Fitting a minibinder to a putative acetyltransferase

The surface this binder covers, on a putative acetyltransferase from Betaproteobacteria, centers on the exposed edge of a beta sheet, with a helix to one side and polar loops nearby. The 76-residue minibinder starts with a short strand paired along that edge and three helices arranged around it.

Target sequence: MNNQLTGASRTFVVVDEENRVLAFYAMAAGAVSQQWATSSVRRNMPDPVPVMVLGRLAVDRRTQGLKLGAAMLQDAVSRAIAVSQNTGVRALLVHALHEHAKQFYEHYGFQESPQHPMTLMLRLNTVKA

Starting binder: QNLSESELEKILKKNGLKLYPLFKMDKDEFIEFIKKFAENIKKSKKDDFDFDEKSLKEVIKLLEEDYKEQKKKFKQ

Computed backbone of the complex, before any changes:
Amino acid sequence: MNNQLTGASRTFVVVDEENRVLAFYAMAAGAVSQQWATSSVRRNMPDPVPVMVLGRLAVDRRTQGLKLGAAMLQDAVSRAIAVSQNTGVRALLVHALHEHAKQFYEHYGFQESPQHPMTLMLRLNTVKA
Amino acid sequence: QNLSESELEKILKKNGLKLYPLFKMDKDEFIEFIKKFAENIKKSKKDDFDFDEKSLKEVIKLLEEDYKEQKKKFKQ
């Protein structure tokens, strides 16, 4: 995790009926330098640019057929959009640990930082509540 | 918009799964959750989570810190 986190984390866990953990993700408020932001994210924004950071998205691989990872990413994006409706939060930022994860995020519209290719962001301020 | 089921909610219901925000657990529920989490990691197979047992302490520490901070906020 890079040093863009500036607030307390909110963690959501997915469990089965036996309370086994099958997946989780965490989100926190953070900031990204103008230099690291994509042009669309930094445009008309302060430096650093306020963001939400998807800290970790982990899924038990035994549940792969359920598409739980995609649904959890969608849930995280929806929560980030809700935050952005009345705040200066511009984007949802994630750090991909490896190329497969990067491709997963890119498939869902995340774009790499010009300065750090494994850091990706999705602009949030295009949807009205 | 929030009145309809999300894709995540549909998947959870279909498969008998639940989503738990940590701040809603009482202390006993959180202790049991951490115990079950540690057990699940130890029993995991090749297709396990993206982390191994050597990182388990870091994940547990993160979850414990998040729980404490969220409880202060909501417990008032």
């Amino acid at each position: 995790m890079n040093n863009q986190l500036t607030g307390a984390s909110r963690t959501f866990v997915v469990v089965d009926e036996e309370n086994r953990v099958l997946a989780f993700y965490a989100m926190a408020a953070g900031a990204v330098s103008q230099q690291w932001a994509t042009s669309s994210v930094r445009r008309n924004m302060p430096d650093p640019v306020p963001v939400m950071v998807l800290g970790r998205l982990a899924v038990d691989r035994r549940t792969q057929g359920l598409k739980l990872g995609a649904a959890m990413l969608q849930d995280a994006v929806s929560r980030a959009i809700a935050v952005s409706q009345n705040t200066g939060v511009r984007a949802l930022l994630v750090h991909a640990l490896h190329e497969h994860a990067k491709q997963f995020y890119e498939h869902y519209g995340f774009q790499e930082s010009p300065q750090h290719p494994m850091t990706l962001m999705l602009r949030l301020n295009t949807v009205k509540a | 918009q929030n009145l309809s089921e999300s894709e995540l909610e549909k998947i959870l219901k279909k498969n008998g799964l639940k989503l738990y925000p940590l701040f809603k657990m009482d202390k006993d529920e959180f202790i049991e959750f951490i115990k079950k989490f540690a057990e699940n990691i130890k029993k995991s197979k090749k297709d396990d989570f993206d982390f191994d047992e050597k990182s388990l302490k870091e994940v547990i520490k993160l979850l414990e810190e998040d729980y404490k901070e969220q409880k202060k906020k909501f417990k008032q």

All structures and binding effects here are computed rather than measured, so they may be mistaken. A script chooses the mutations, and each variant is compared with its parent, the best design so far. Mutations always belong to the binder.

1. With Phe51Ile/Val59Glu, the complex is predicted to form about as readily as before. Ile51 keeps the contact with target Phe24 and adds Ala58, while Glu59 trades packing on Phe24 for a salt bridge to target Arg56. Gains and losses may cancel, and the parent stays.

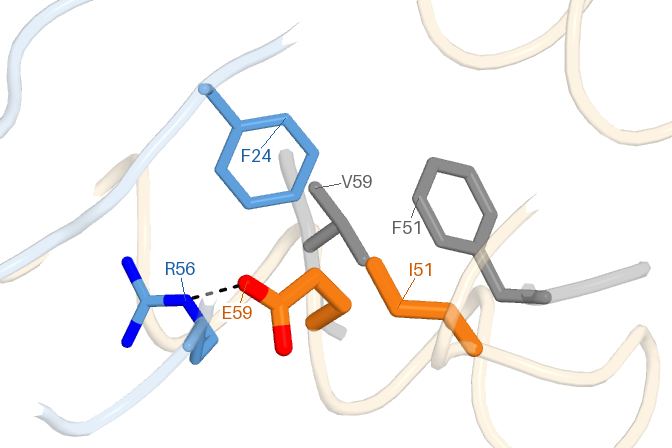
Phe51Ile/Val59Glu beside target Phe24 and Arg56, with old side chains gray, new ones orange and target residues blue. Only one of the repeated predictions is pictured each time, with dashes for its possible hydrogen bonds; the description keeps to bonds found in a majority of the models.

2. Asn15Val/Leu19Tyr is expected to bind more loosely than the parent, where binder Asn15 rests on target Leu66 and binder Leu19 on target Phe12. Tyrosine may be too bulky there, but the variant cannot be placed reliably, so the cause is uncertain.

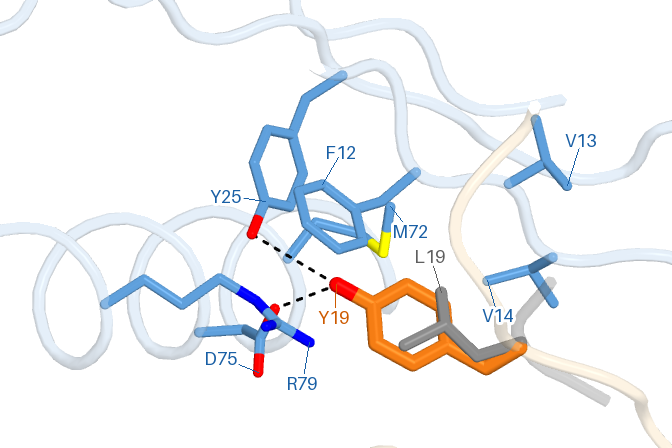
Leu19Tyr near target Phe12, Val14 and Met72.

3. Asn15Tyr/Phe23Ala/Asn40Ile yields a weaker predicted binder. Of the original residues, only Asn15 makes a firm contact, with target Leu66; the others graze the surface. Losing that asparagine could matter, though there is no dependable structure to check.

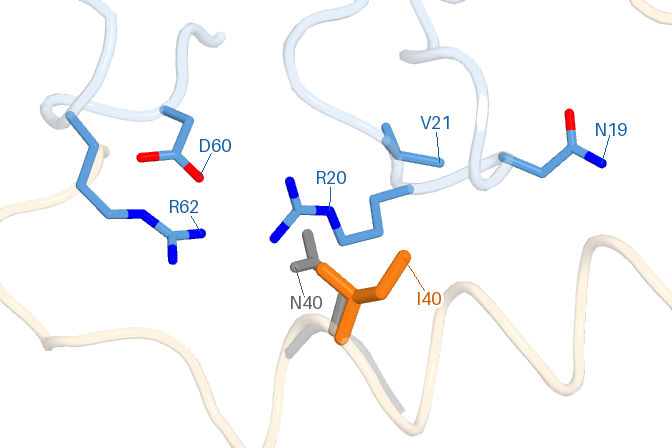
Asn40Ile, overlaid on the parent's pose, near target Arg20, Val21 and Asp60.

4. Following Glu69Pro/Phe74Gly, predicted binding is reduced and the binder's placement is unclear. Neither original residue does much at the interface. Proline and glycine both tend to destabilize helices, so the damage may be to the binder's third helix itself.

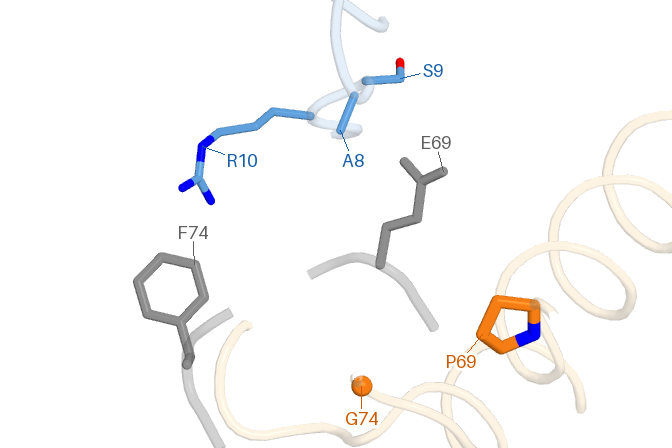
Glu69Pro/Phe74Gly, overlaid on the parent's pose, near target Ala8, Ser9 and Arg10.

5. For Glu7Lys/Leu17His/Phe49Asp, predicted affinity goes down. Binder Leu17 normally nestles against target Val14, Asp16 and Leu22, and binder Phe49 against target Ala58, Val59 and Asp60. No clear pose emerges, but polar replacements plausibly suit these largely greasy patches poorly.

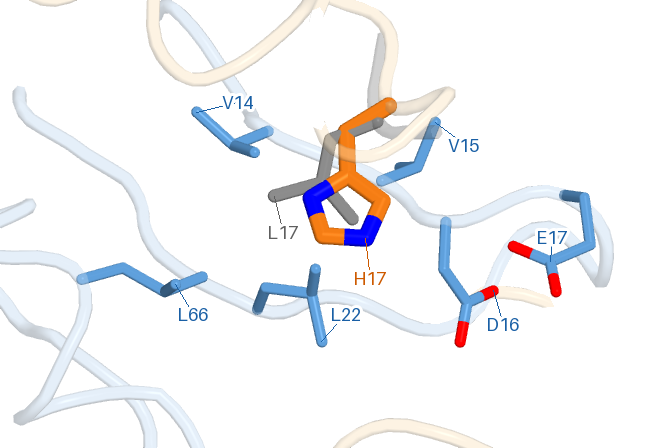
Leu17His among target Val14, Asp16 and Leu22.

6. The Leu17Ala/Phe37Lys/Asp47Glu variant is modelled as a worse binder than the parent. Alanine shortens the side chain that reaches target Val14 and Leu22, and lysine puts a charge where phenylalanine covered target Val21 and Phe24. Either could cost hydrophobic packing, although the new contacts are unresolved.

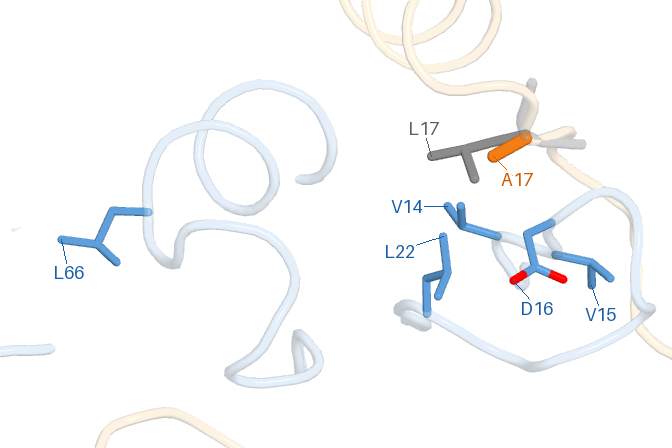
Leu17Ala beside target Val14, Leu22 and Leu66.

7. If the binder takes on Leu8Val/Asp66Glu/Gln70Phe, its complex is expected to form about as readily. Val8 keeps contact with target Ala71, Glu66 preserves hydrogen bonding to target Thr11, and Phe70 loses the bond to target Ser9. The binder shifts and finds packing elsewhere, perhaps compensating. The parent is retained.

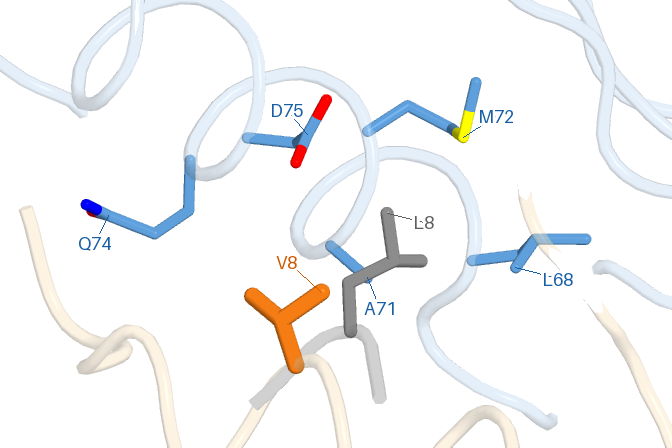
Leu8Val facing target Ala71, Met72, Gln74 and Asp75.

8. Glu7Lys/Leu19Met is probably indistinguishable from the parent in predicted binding, and is not kept. Lys7 only brushes target Gln74, where glutamate packed, suggesting that contact matters little. Methionine, flexible and nonpolar, takes over leucine's place on target Phe12.

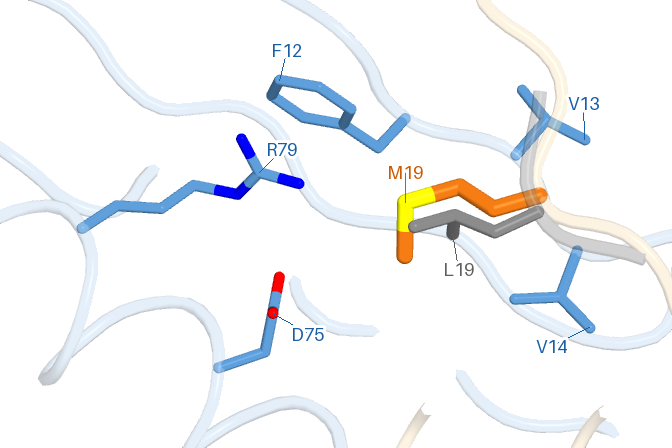
Leu19Met near target Phe12 and Val14.

9. Asn15Tyr/Leu17Val, applied to this parent, gives looser computed binding and no trustworthy pose. It enlarges the residue against target Leu66 and shortens the one against target Val14 and Leu22. Both positions may be sensitive to shape, but their effects cannot be separated.

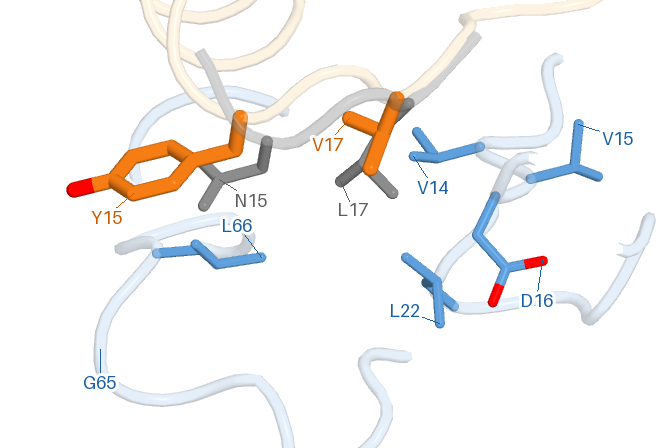
Asn15Tyr/Leu17Val beside target Val14, Leu22 and Leu66.

10. After Pro21Met/Val59Tyr/Glu69Ile, modelled binding weakens. In the parent, Pro21 lies against target Phe12 and Val59 against target Phe24. Losing proline's rigidity or crowding in a tyrosine could hurt, but the variant's geometry is too uncertain to tell.

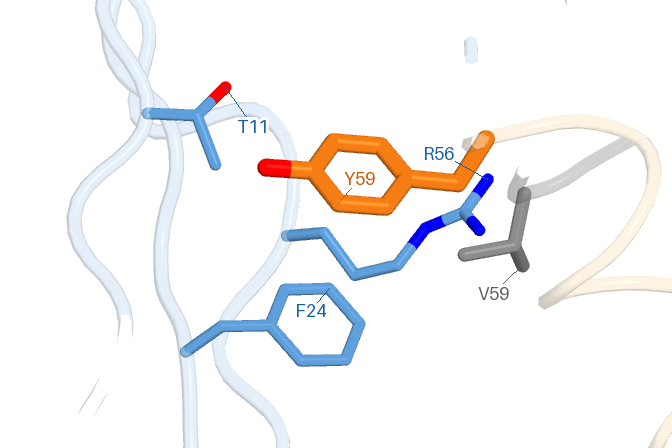
Val59Tyr, overlaid on the parent's pose, near target Thr11, Phe24 and Arg56.

11. For Asn40Asp/Ser55Thr/Asp66Glu, predicted affinity is roughly flat, and the parent stays. Binder Asn40 and Ser55 have little or no contact to lose, and glutamate retains the acidic group that bonds to target Thr11. The changes may simply be mild, though no reliable pose confirms this.

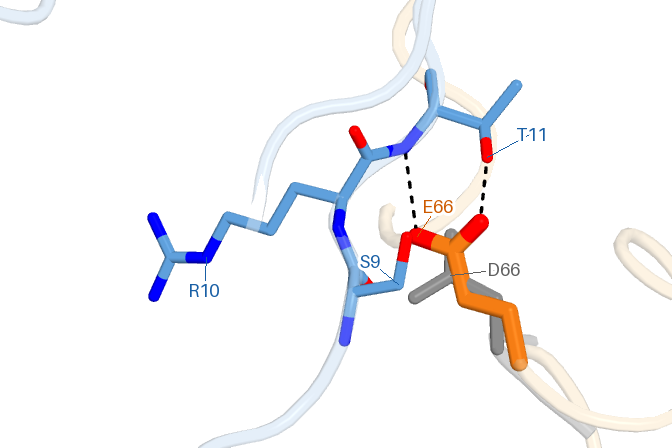
Asp66Glu beside target Ser9, Arg10 and Thr11.

12. The Leu22Ser/Asp66Leu variant is a poorer predicted binder than the parent. Both original residues hold target Thr11, leucine through packing and a backbone hydrogen bond, aspartate through side-chain hydrogen bonds. The new arrangement is uncertain, but serine presumably packs less well, and a leucine side chain cannot hydrogen-bond.

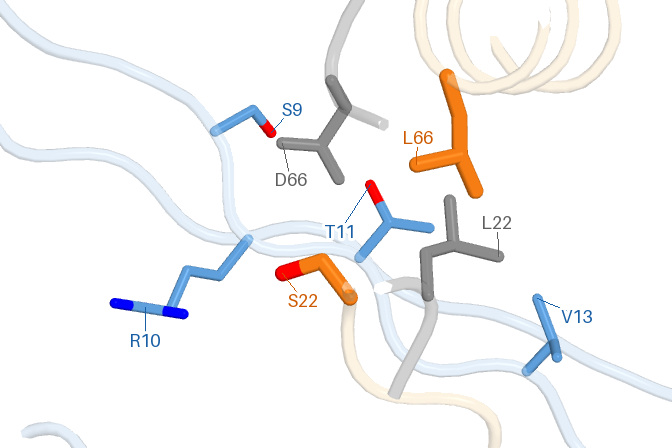
Leu22Ser/Asp66Leu, overlaid on the parent's pose, around target Ser9, Thr11 and Val13.

13. With Phe37Gln/Asp48Tyr/Asp52Ser, the complex is predicted to form far more readily. Gln37 gives up phenylalanine's contact with target Phe24, but hydrogen-bonds to the backbone of target Asn19 and Val21 and packs against Arg20 and Val21. An amide suits such exposed backbone. Tyr48 and Ser52 make little or no contact, so glutamine is the likeliest contributor, though it is not tested alone. This becomes the parent.

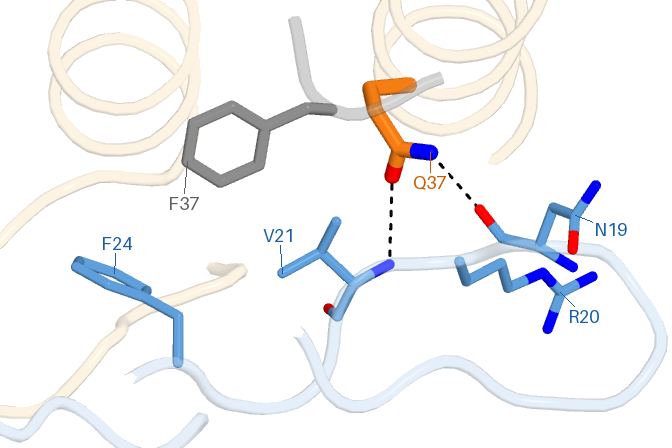
Phe37Gln beside target Asn19, Arg20, Val21 and Phe24.

14. Asn15Leu/Leu22Ser/Lys54His is expected to bind far more loosely than the new parent, and has no well-defined pose. Binder Lys54 had no steady partner, so suspicion falls on disturbed packing of binder Asn15 against target Leu66 and binder Leu22 against target Thr11.

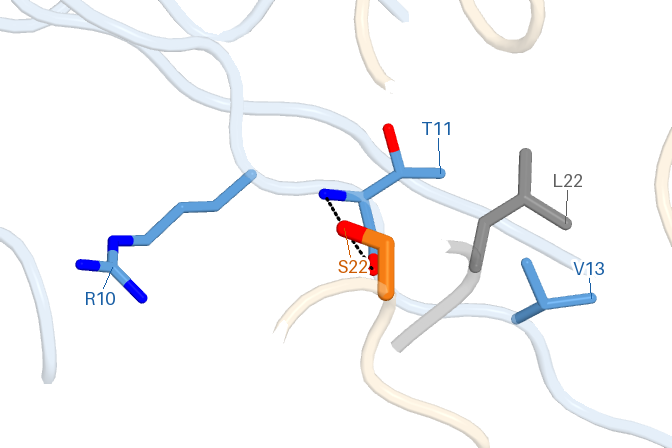
Leu22Ser near target Arg10, Thr11 and Val13.

15. Lys36Ile/Leu62Ile yields a tighter predicted binder and is carried forward. Ile36 lets go of target Glu18 but stays on Asn19, while Ile62 reaches target Phe24 as well as Arg56. Covering the aromatic ring may help, as may a new backbone hydrogen bond between binder Tyr48 and target Arg61.

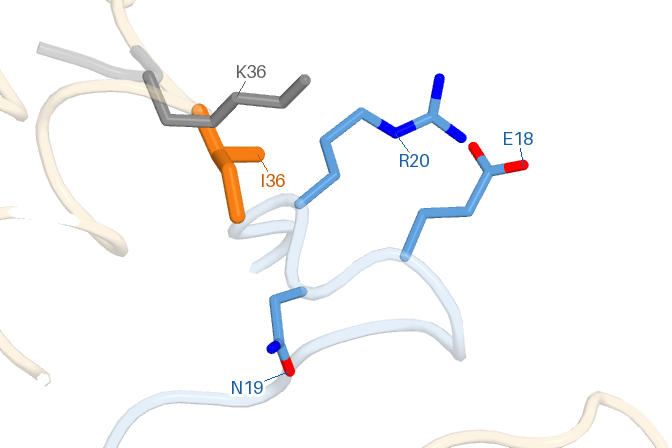
Lys36Ile beside target Glu18, Asn19 and Arg20.

16. Following Leu19Met/Tyr20Ile, computed binding is enhanced, and both mutations are kept. Met19 touches target Val14 in addition to Phe12. Ile20 retains the backbone pairing with target Val13 and adds packing on Val15, and its branched side chain suits a strand. Leu19Met brought no gain in variant 8, which hints at a role for isoleucine, although the surrounding mutations differ.

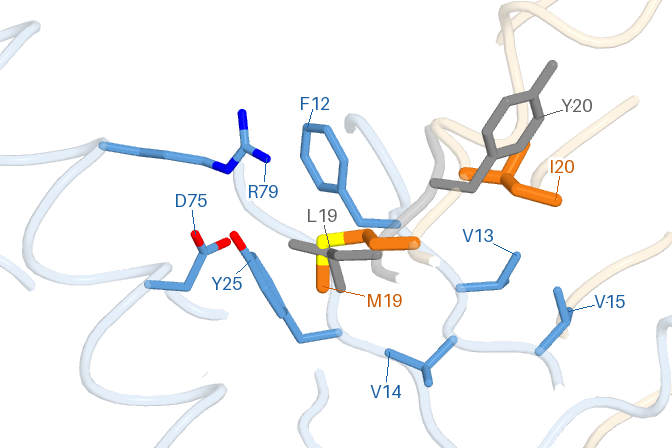
Leu19Met/Tyr20Ile along target Phe12, Val13, Val14 and Val15.

17. For Leu8Tyr/Phe23Leu/Phe33Tyr, predicted affinity drops sharply. Tyr8 adds hydrogen bonds to target Gln74 and Asp75, Leu23 stays on target Arg10, and Tyr33 presses against target Arg20 and Val21. However, binder Met19 leaves target Phe12, and binder Ile36 and Gln37 lose their hold on target Asn19. The larger residues may gain their contacts by displacing more valuable ones.

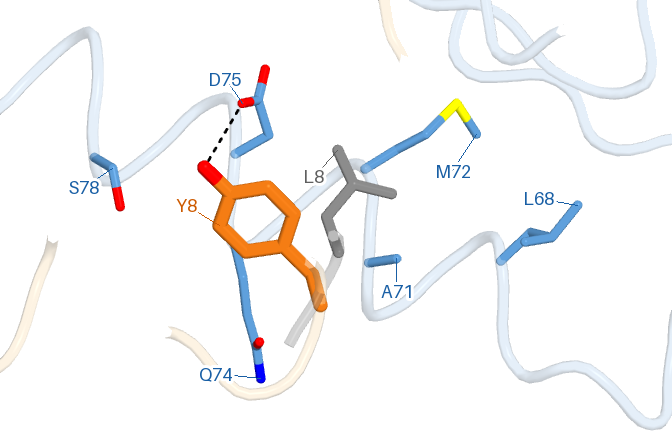
Leu8Tyr facing target Ala71, Gln74 and Asp75.

18. The Tyr48Asp/Glu53Ala/Lys73Ala variant is modelled as a better binder than the parent and replaces it. Where tyrosine only grazed target Arg62, the restored Asp48 forms a salt bridge with it and a backbone hydrogen bond with target Arg61. Binder Asp47 and Phe49 also gain bonds to Arg61. Charge pairing is a plausible cause, though the alanines, which only skim the target, may help indirectly.

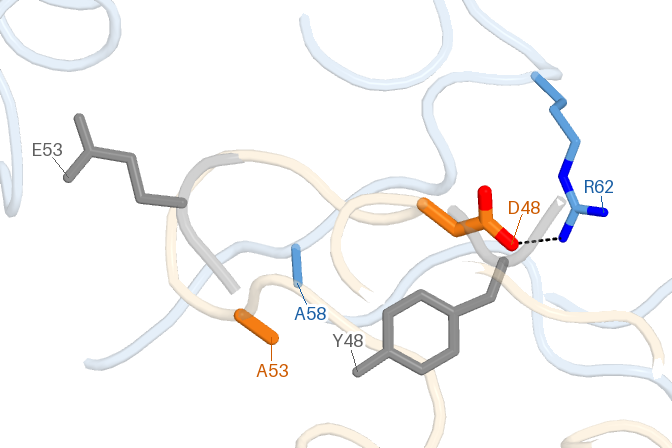
Tyr48Asp/Glu53Ala near target Ala58 and Arg62, with the parent overlaid on the new pose.

Variant 18 is the best design overall, with far better predicted binding than the start. It carries Leu19Met/Tyr20Ile/Lys36Ile/Phe37Gln/Asp52Ser/Glu53Ala/Leu62Ile/Lys73Ala.

Final binder: QNLSESELEKILKKNGLKMIPLFKMDKDEFIEFIKIQAENIKKSKKDDFDFSAKSLKEVIKILEEDYKEQKKAFKQ

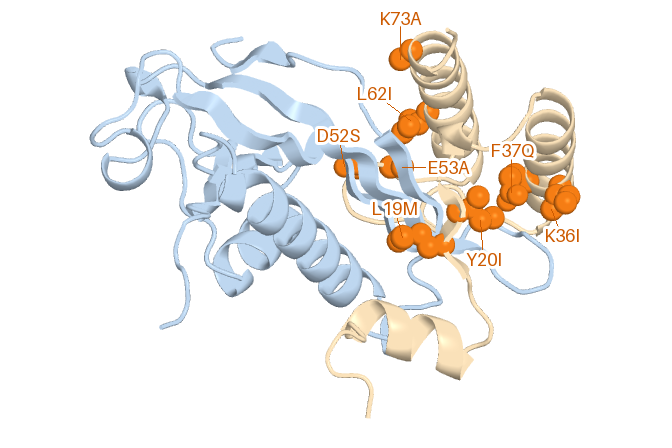
The final complex, with the target pale blue, the binder pale orange and side chains that differ from the start as orange spheres.

The predictions favor a binder whose positions 18 to 22 pair with the backbone of target Thr11 to Val15, with nonpolar side chains covering that strand: leucine at 17 and 22, methionine at 19, isoleucine at 20 and proline at 21. Binder Leu8 and Asn15 meet the neighboring helix, while binder Val59, Ile62 and Leu63 cover target Phe24.

Around this core, they favor polar groups with specific partners. Binder Gln37, beside Ile36, bonds to the backbone of target Asn19 and Val21. An acid at binder position 66 serves target Thr11, and an aspartate-rich loop at 47 to 50 meets target Arg61 and Arg62, with binder Phe49 and Phe51 packing alongside.

Because the mutations come in groups, what to avoid is less certain. The predictions lean against replacing binder Asn15, shrinking binder Leu17 or Leu22 or making them polar, removing the acid at 66, putting tyrosines at 8 and 33, and placing helix breakers in the third helix.